Mutations in a minibinder against an ABC transporter ATP-binding protein

The starting design was a three-helix minibinder of 68 residues, modelled against the ATP-binding protein of an amino acid ABC transporter from Fructobacillus fructosus. All structures and binding outcomes described here were calculated, and only experiments could confirm them.

Target sequence: MIQIQNLTKQFGDKTIFKNLSLTLDDGEILTVMGPSGIGKTTLIKVLTGLEEAQSGTITIENEQFPVGTPQVSKQFALIFQDFNLFPHLTMKENIELAPKIVKKEDLPSITQKTSELLRKLNITEQANLYPYQLSGGQKQRVAIARALAMEPQVIIYDEPTSGLDEQSTKQVESIMLQLKKEGVSQLVVTHDLPFEKNISDRTFDFTKEVSK

Starting design: QKLEDYSEEVKKYLKENFESLAYLIIQYGSYLKDEEELVKIVKLKFGDISEGDAEKIVKYILDLIANQ

Co-folded model of the target and the binder:
């Protein structure tokens, strides 16, 4: 269980959210719903340490931290709406980058893990391609594989179906439901109602639950 | 741009915080594309570091990524 408590974010005089609290249960898919521009992306940036919050705490496994603490932020993997893949690296290289540089895992272990992820996400044939050679749905699946390579406690998705066709959206849904079955906790920022209906265990409605 | 070319302060900071710094920059490096914004985020997360040292840290990690 992850608890976010009393989170407040302002940019100068503009309040994005005030006293926001939410929980994410183990192995849950929690969707954060709301219209574009209401503050959903700001929320996930604050949670992952890319933006400062004026106040708020996060509790992980009964230990409480200020929001944005570096030790907490590494337990989250954020998957961006525009995928954020390094354009000069192949898909395989994008997936292996963090295990290699950050965790300094040995090459045989990295290679085996990456092969399993490529297969799991049905992108094995694209392993040696660069981002510009892939569809949006293929890039999305590579971004998910990259996140999984670091074995995060939580995967956070920023509009994961934006710009995807129906078939690619269904593939992302299937992957997310499989990860849920494996016990992976997932937080999803979206405004895609059919998608939310298909994958969500619980919905946080940003317009109803957030004061400004 | 080898690690030994950096000040003892930068090297110590990298040693103590490498995992968090590298992961942050890997997650956001291609997204932000603006090195200045990466430097601001490093300073935000690791608040006792100078802007000059944050610039060196960002550059060092981006060079590691580029040399893959």
């Amino acid at each position: 269980m992850i608890q976010i408590q009393n989170l407040t974010k302002q940019f100068g005089d503009k309040t994005i959210f005030k006293n926001l609290s939410l929980t994410l249960d183990d192995g849950e898919i929690l969707t954060v719903m709301g219209p574009s521009g209401i503050g959903k992306t700001t929320l996930i940036k604050v949670l992952t340490g890319l933006e400062e919050a004026q106040s708020g705490t996060i509790t992980i496994e009964n230990e409480q931290f200020p929001v944005g603490t570096p030790q907490v932020s590494k337990q989250f993997a954020l998957i961006f709406q525009d995928f954020n893949l390094f354009p000069h690296l192949t898909m395989k290289e994008n997936i292996e980058l963090a295990p290699k540089i950050v965790k300094k895992e040995d090459l045989p272990s990295i290679t085996q893990k990456t092969s399993e992820l490529l297969r799991k996400l049905n992108i094995t044939e694209q392993a040696n391609l660069y981002p510009y050679q892939l569809s949006g749905g293929q890039k999305q699946r590579v971004a998910i594989a990259r996140a999984l390579a670091m074995e995060p406690q939580v995967i956070i998705y920023d509009e994961p179906t934006s710009g995807l066709d129906e078939q690619s959206t269904k593939q992302v849904e299937s992957i997310m439901l499989q990860l849920k079955k494996e016990g992976v906790s997932q937080l999803v920022v979206t405004h895609d109602l059919p998608f939310e209906k298909n994958i969500s265990d619980r919905t946080f409605d940003f317009t109803k639950e957030v004061s400004k | 741009q080898k690690l030994e070319d950096y000040s003892e302060e930068v090297k110590k900071y990298l040693k103590e915080n490498f995992e968090s710094l590298a992961y942050l920059i890997i997650q956001y490096g291609s997204y932000l594309k603006d090195e200045e914004e990466l430097v601001k985020i490093v300073k935000l997360k690791f608040g006792d570091i100078s802007e000059g040292d944050a610039e060196k840290i960002v550059k060092y990690i981006l060079d590691l990524i580029a040399n893959q």

The binder's first helix supplied much of the interface. Its Phe18, Tyr23 and Ile26 lay along a largely hydrophobic target patch that included Leu97, Ala98, Ile101 and Met150. Further along, its Tyr28, Ser30 and Tyr31 met the target around Leu78, Phe80, Asn84 and Phe86. The second helix faced the target loops carrying Leu50 and Pro70, and the end of the third reached target Leu97 and Ile101. Each trial was built on, and compared with, the best design so far, called the template.

Trial 1. E19L with G29N greatly reduced predicted binding. In the first helix, binder Glu19 had formed a salt bridge with target Lys74 and leaned on Val102, while binder Gly29 grazed target Asn84 and Phe86. Leucine cannot form that bridge, and asparagine adds bulk where there was no side chain. The variant could not be placed reliably, so the cause remained open.

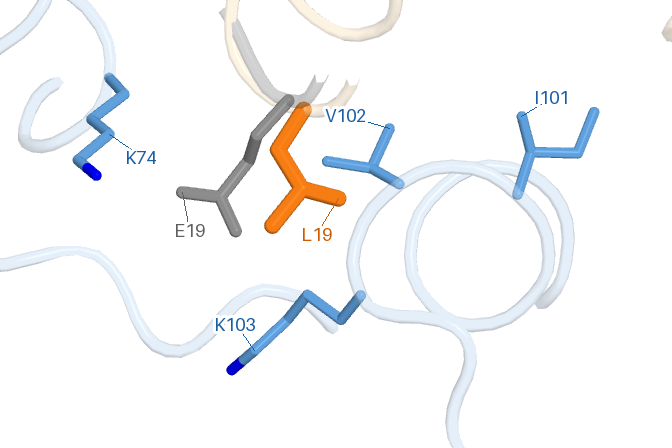
E19L, with the variant laid onto the template's pose, showing the old side chain in gray, the new one in orange and target Lys74, Ile101, Val102 and Lys103 in blue. In every panel, a dashed line is a polar contact in that particular model; the text follows the consensus of the predictions, so the two can differ.

Trial 2. L64V left predicted binding essentially unchanged. Leucine and valine both rested against target Ile101 from the third helix, suggesting that a smaller hydrophobic side chain was enough for this contact. The template kept Leu64.

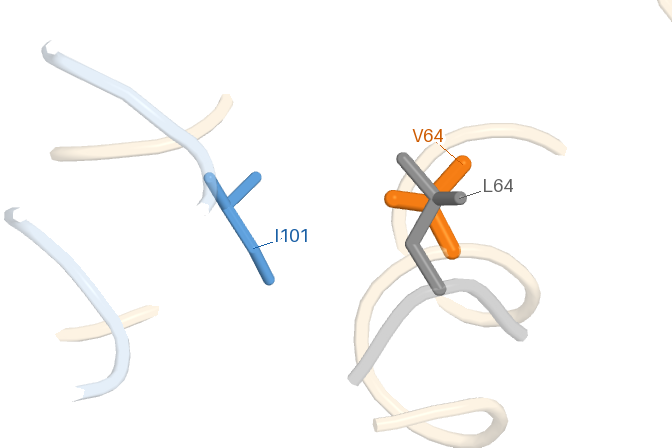
L64V beside target Ile101.

Trial 3. L24F and I26N together made a far poorer predicted binder. Binder Leu24 had only brushed target Leu50, whereas Ile26, also in the first helix, had nestled against target Leu97, Ala98 and Ile101. A polar amide would plausibly suit that patch badly, but the variant's position was uncertain and this trial could not separate the mutations.

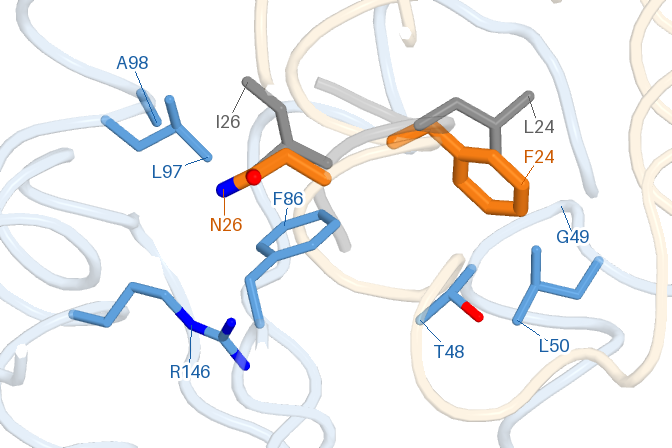
I26N and L24F, with the variant laid onto the template's pose, among target residues including Leu50, Phe86, Leu97 and Ala98.

Trial 4. With E19P and L44F, predicted affinity stayed about the same. Binder Pro19 lost the salt bridge to target Lys74 and only skimmed Val102. In the second helix, Phe44 kept leucine's contact with target Glu52 but not Glu51. Binder Leu64 and Gln68 also lost their packing against target Ile101 and Lys100, respectively. The salt bridge appeared dispensable, at least in this pairing, and neither mutation was carried forward.

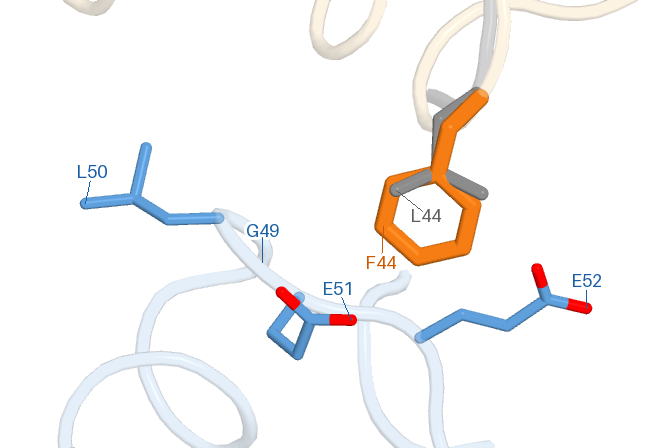
L44F beside target Gly49, Leu50, Glu51 and Glu52.

Trial 5. Q27Y and Y28F weakened the modelled interaction. The backbone of binder Gln27 had hydrogen-bonded to target Asn84, and binder Tyr28 had hydrogen-bonded to target Thr48 while lying against Leu50, Leu78 and Phe80. Removing the hydroxyl at 28 or adding a ring at 27 could have been responsible, but no dependable bound arrangement emerged to distinguish them.

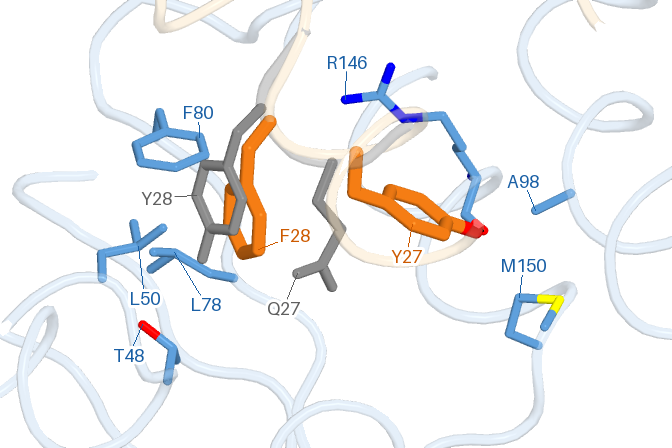
Q27Y and Y28F with target residues including Thr48, Leu50, Leu78 and Phe80.

Trial 6. I26N alone sharply decreased predicted affinity. As in trial 3, the variant had no well-defined placement, so L24F was not needed for a large loss. The likely explanation was that target Leu97, Ala98 and Ile101 gave isoleucine a hydrophobic seat, where an amide would shed water with little hydrogen bonding in return.

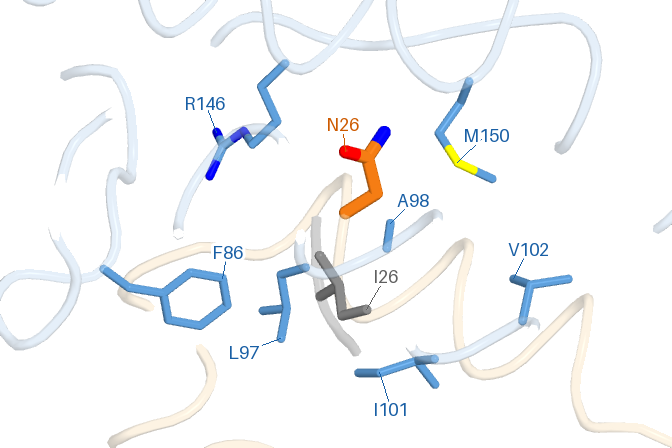
I26N among target residues including Leu97, Ala98, Ile101 and Val102.

Trial 7. Under A22P and L64M, the modelled interface deteriorated severely. Binder Ala22 had made marginal contact with target Val102, and binder Leu64 had touched target Ile101; the new contacts could not be established. Proline lacks the backbone amide hydrogen used within a helix and may have distorted the first helix, although methionine's share was unknown.

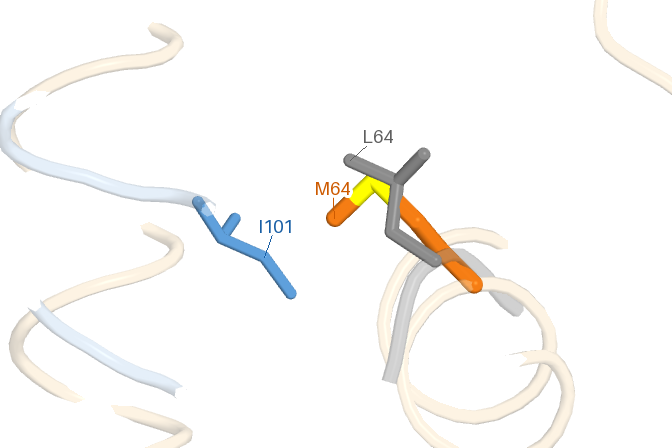
L64M beside target Ile101.

Trial 8. F18V with I25L reduced predicted binding. The ring of binder Phe18 had lain against target Ile101 and Lys104, while binder Ile25 scarcely reached target Phe86. Valine may have been too short to replace the ring, but the variant's orientation was unresolved and neither mutation was tested alone. The starting design remained the template.

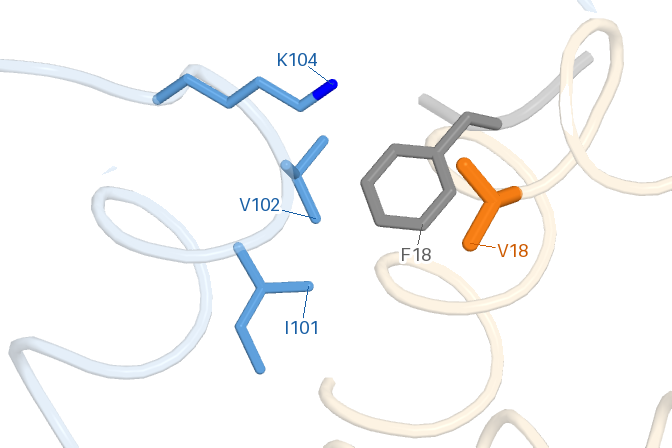
F18V near target Ile101, Val102 and Lys104.

Trial 9. K45Q improved predicted binding. In the second helix, Gln45 retained lysine's packing against target Gly49 and Pro70 and its hydrogen bond to Ser73. It exchanged a hydrogen bond to the backbone of target Gly68 for bonds to the backbones of Thr48 and Gly49. A neutral amide can both donate and accept hydrogen bonds, which may have matched these groups better. Elsewhere, binder Tyr23 gained a hydrogen bond to the backbone of target Phe76 and lost contact with Ala98. This variant became the template.

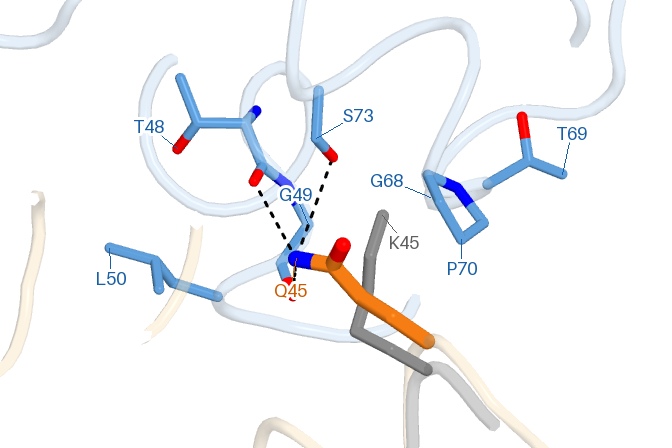
K45Q among target residues including Thr48, Gly49, Gly68, Pro70 and Ser73.

Trial 10. I41Y and Q45M made the modelled interaction much weaker. Binder Tyr41 met target Leu50, as isoleucine had. Binder Met45 sat against target Gly49, Pro70 and Ser73 but made none of glutamine's hydrogen bonds. That fitted a preference for a polar side chain at 45, though the bulkier residue at 41 could also have contributed.

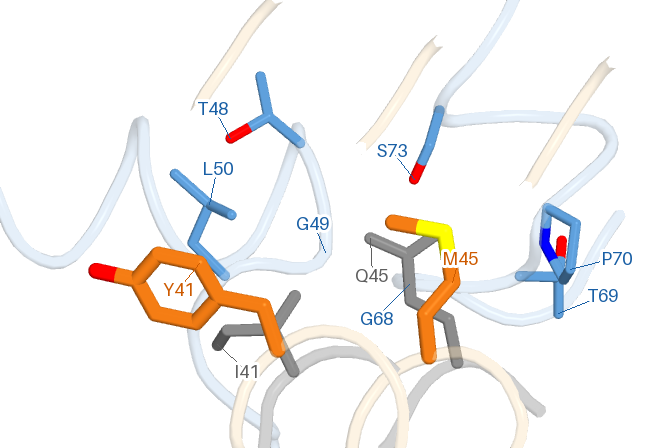
Q45M and I41Y with target residues including Thr48, Gly49, Leu50, Pro70 and Ser73.

Trial 11. L3F with F18Y increased predicted affinity. Binder Tyr18 preserved the ring's contacts with target Ile101 and Lys104, added Val102 and hydrogen-bonded to the backbone of Ile101. Binder Ala22 settled against target Val102, and the backbone of binder Ile65 gained a hydrogen bond to target His88. Position 3, in a binder loop, had no persistent target contact before or after. The new hydroxyl was the more obvious explanation, but its effect was not isolated. Both mutations entered the template.

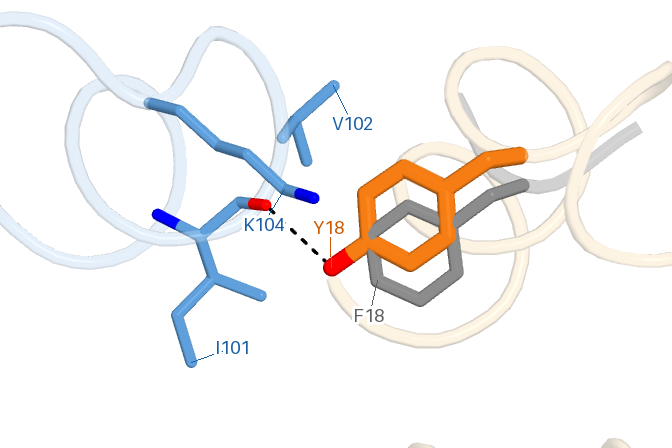
F18Y near target Ile101, Val102 and Lys104.

Trial 12. Y23R and I26V gave a better predicted binder. Binder Arg23 kept tyrosine's contact with target Lys74 but gave up Val102, Met150 and the hydrogen bond to Phe76. Binder Val26 still met target Leu97, Ala98 and Ile101, and now Val102 as well. Binder Glu19 and Gln68 lost their packing against target Val102 and Ile101, respectively. Valine preserved the hydrophobic character that asparagine had lacked, yet the contacts did not readily explain the gain. The pair was carried forward.

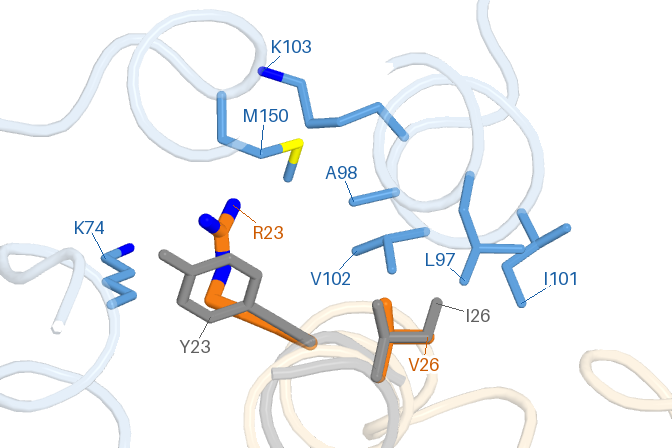
I26V and Y23R with target residues including Lys74, Leu97, Ala98, Ile101, Val102 and Met150.

Trial 13. After I65V, predicted affinity decreased. In the third helix, Val65 still touched target Phe86 and Leu97, but its backbone no longer hydrogen-bonded to target His88. Isoleucine's extra carbon may have filled the site better and helped position that backbone. The template kept Ile65.

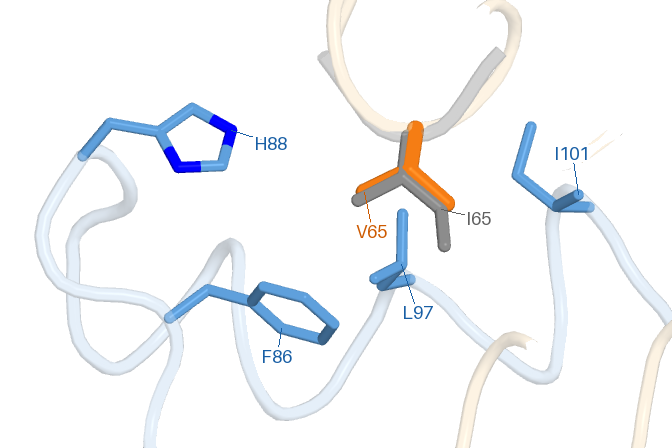
I65V beside target Phe86, His88, Leu97 and Ile101.

Trial 14. Q27R combined with I65Q reduced predicted binding drastically. Binder Gln27 had by now only glancing contact with target Phe76, Ala77, Leu78 and Phe80, while binder Ile65 had rested on target Phe86 and Leu97. Charged or polar replacements could have suited either nonpolar surface poorly, but the modelled complex was too uncertain to tell.

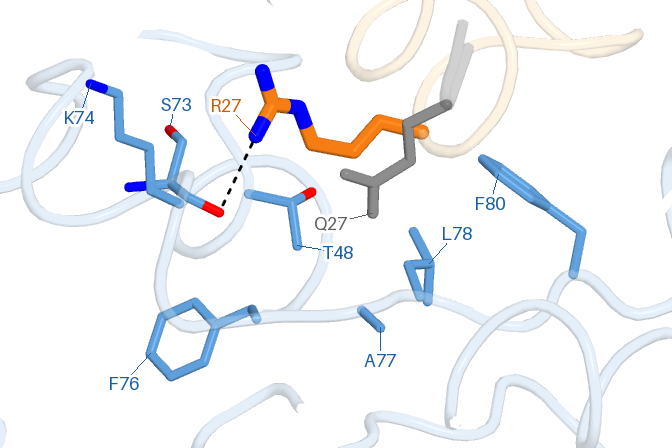
Q27R near target residues including Phe76, Ala77, Leu78 and Phe80.

Trial 15. With S30P and Y31K, the modelled interface deteriorated. Binder Pro30 contacted target Asn84, Leu85 and Phe86 but lacked serine's hydrogen bond to the Asn84 backbone. Binder Lys31 kept tyrosine's contacts with target Phe80 and Asn84, adding a salt bridge to Asp82 and a hydrogen bond from its own backbone to Asn84. Among other shifts, binder Val26 lost target Ala98 and binder Ile65 lost its bond to target His88. Proline in the helix, loss of the aromatic ring, or both may have outweighed the additions.

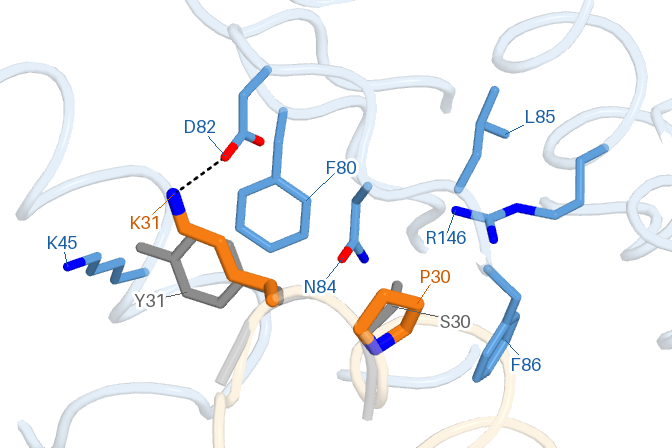
S30P and Y31K with target residues including Phe80, Asp82, Asn84, Leu85 and Phe86.

Trial 16. Y31K by itself produced a poorer predicted binder. Binder Lys31 again touched target Phe80 and Asn84, formed the salt bridge with Asp82 and bonded through its backbone to Asn84. Tyrosine's broad ring probably fitted target Phe80 better than a flexible chain, and a salt bridge can yield little once its charges are partly stripped of water.

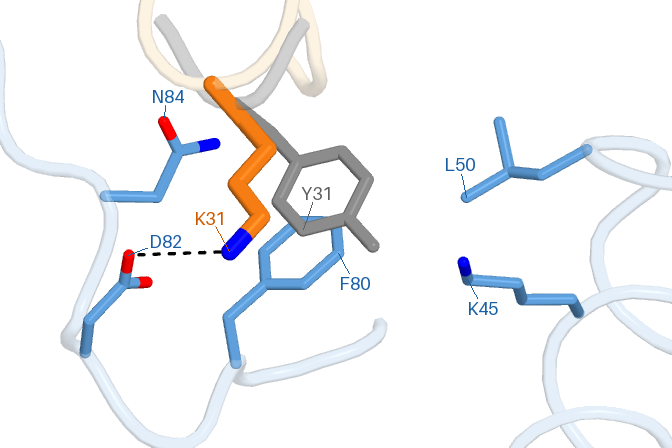
Y31K near target Lys45, Leu50, Phe80, Asp82 and Asn84.

Trial 17. E19M caused a large decrease in predicted affinity. Glutamate and methionine alike made only faint contact with target Val102 and Lys103. Target Ile101 lost its contact with binder Val26 and gained one with binder Leu64, hinting at a shift in seating. The contacts did not explain the size of the loss, particularly as proline had been tolerated here in trial 4, on an earlier template.

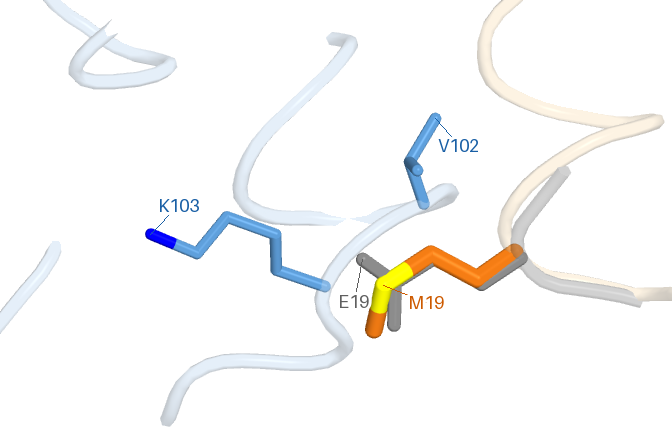
E19M beside target Val102 and Lys103.

Trial 18. Y31K paired with D53N weakened the modelled interaction. Binder Lys31 repeated its contacts with target Phe80, Asp82 and Asn84, and position 53 in the third helix had no lasting target contact in either form. Binder Gln27 regained its backbone hydrogen bond to target Asn84, and binder Gln68 its contact with target Ile101. The outcome resembled that of Y31K alone, suggesting that removing the charge at 53 offered little compensation.

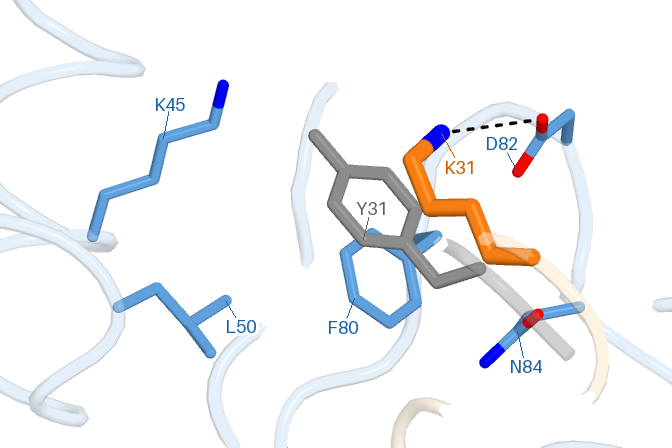
Y31K with target residues including Phe80, Asp82 and Asn84.

The best design was the template from trial 12, carrying L3F, F18Y, Y23R, I26V and K45Q. It was a far better predicted binder than the starting design, and its interface was modelled with confidence.

Final design: QKFEDYSEEVKKYLKENYESLARLIVQYGSYLKDEEELVKIVKLQFGDISEGDAEKIVKYILDLIANQ

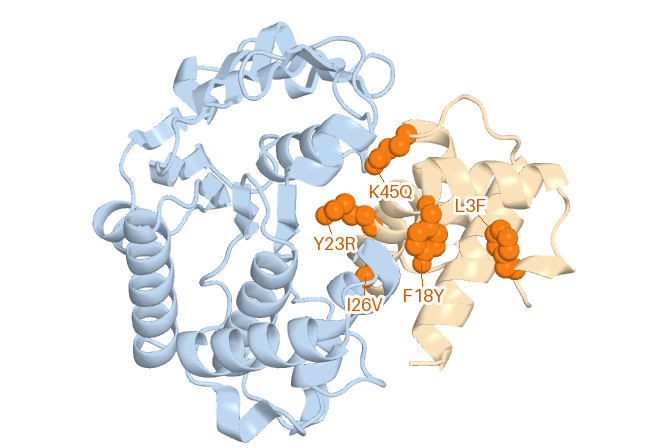
The whole final complex, with the target in pale blue, the binder in pale orange and the side chains that differ from the start as orange spheres.

Against this target, the predictions favored hydrophobic coverage of the surface formed by Phe86, Leu97, Ala98, Ile101 and Val102. On the binder, that meant valine or isoleucine at 26, isoleucine in preference to valine at 65, and an aromatic ring at 18, where tyrosine also reached the target backbone. Binder Tyr18 was favored together with Phe3, and Val26 together with Arg23, so their separate contributions were unknown. Around target Phe80 and Asn84, the models favored keeping binder Tyr28, Ser30 and Tyr31. At binder position 45 they preferred glutamine, hydrogen-bonded to target Thr48, Gly49 and Ser73.

The clearest things to avoid in the binder were asparagine at 26, methionine at 19, and lysine at 31 despite its salt bridge. Proline at 22 or 30 and larger side chains at 27 or 29 also accompanied reduced predicted binding, though only in paired mutations.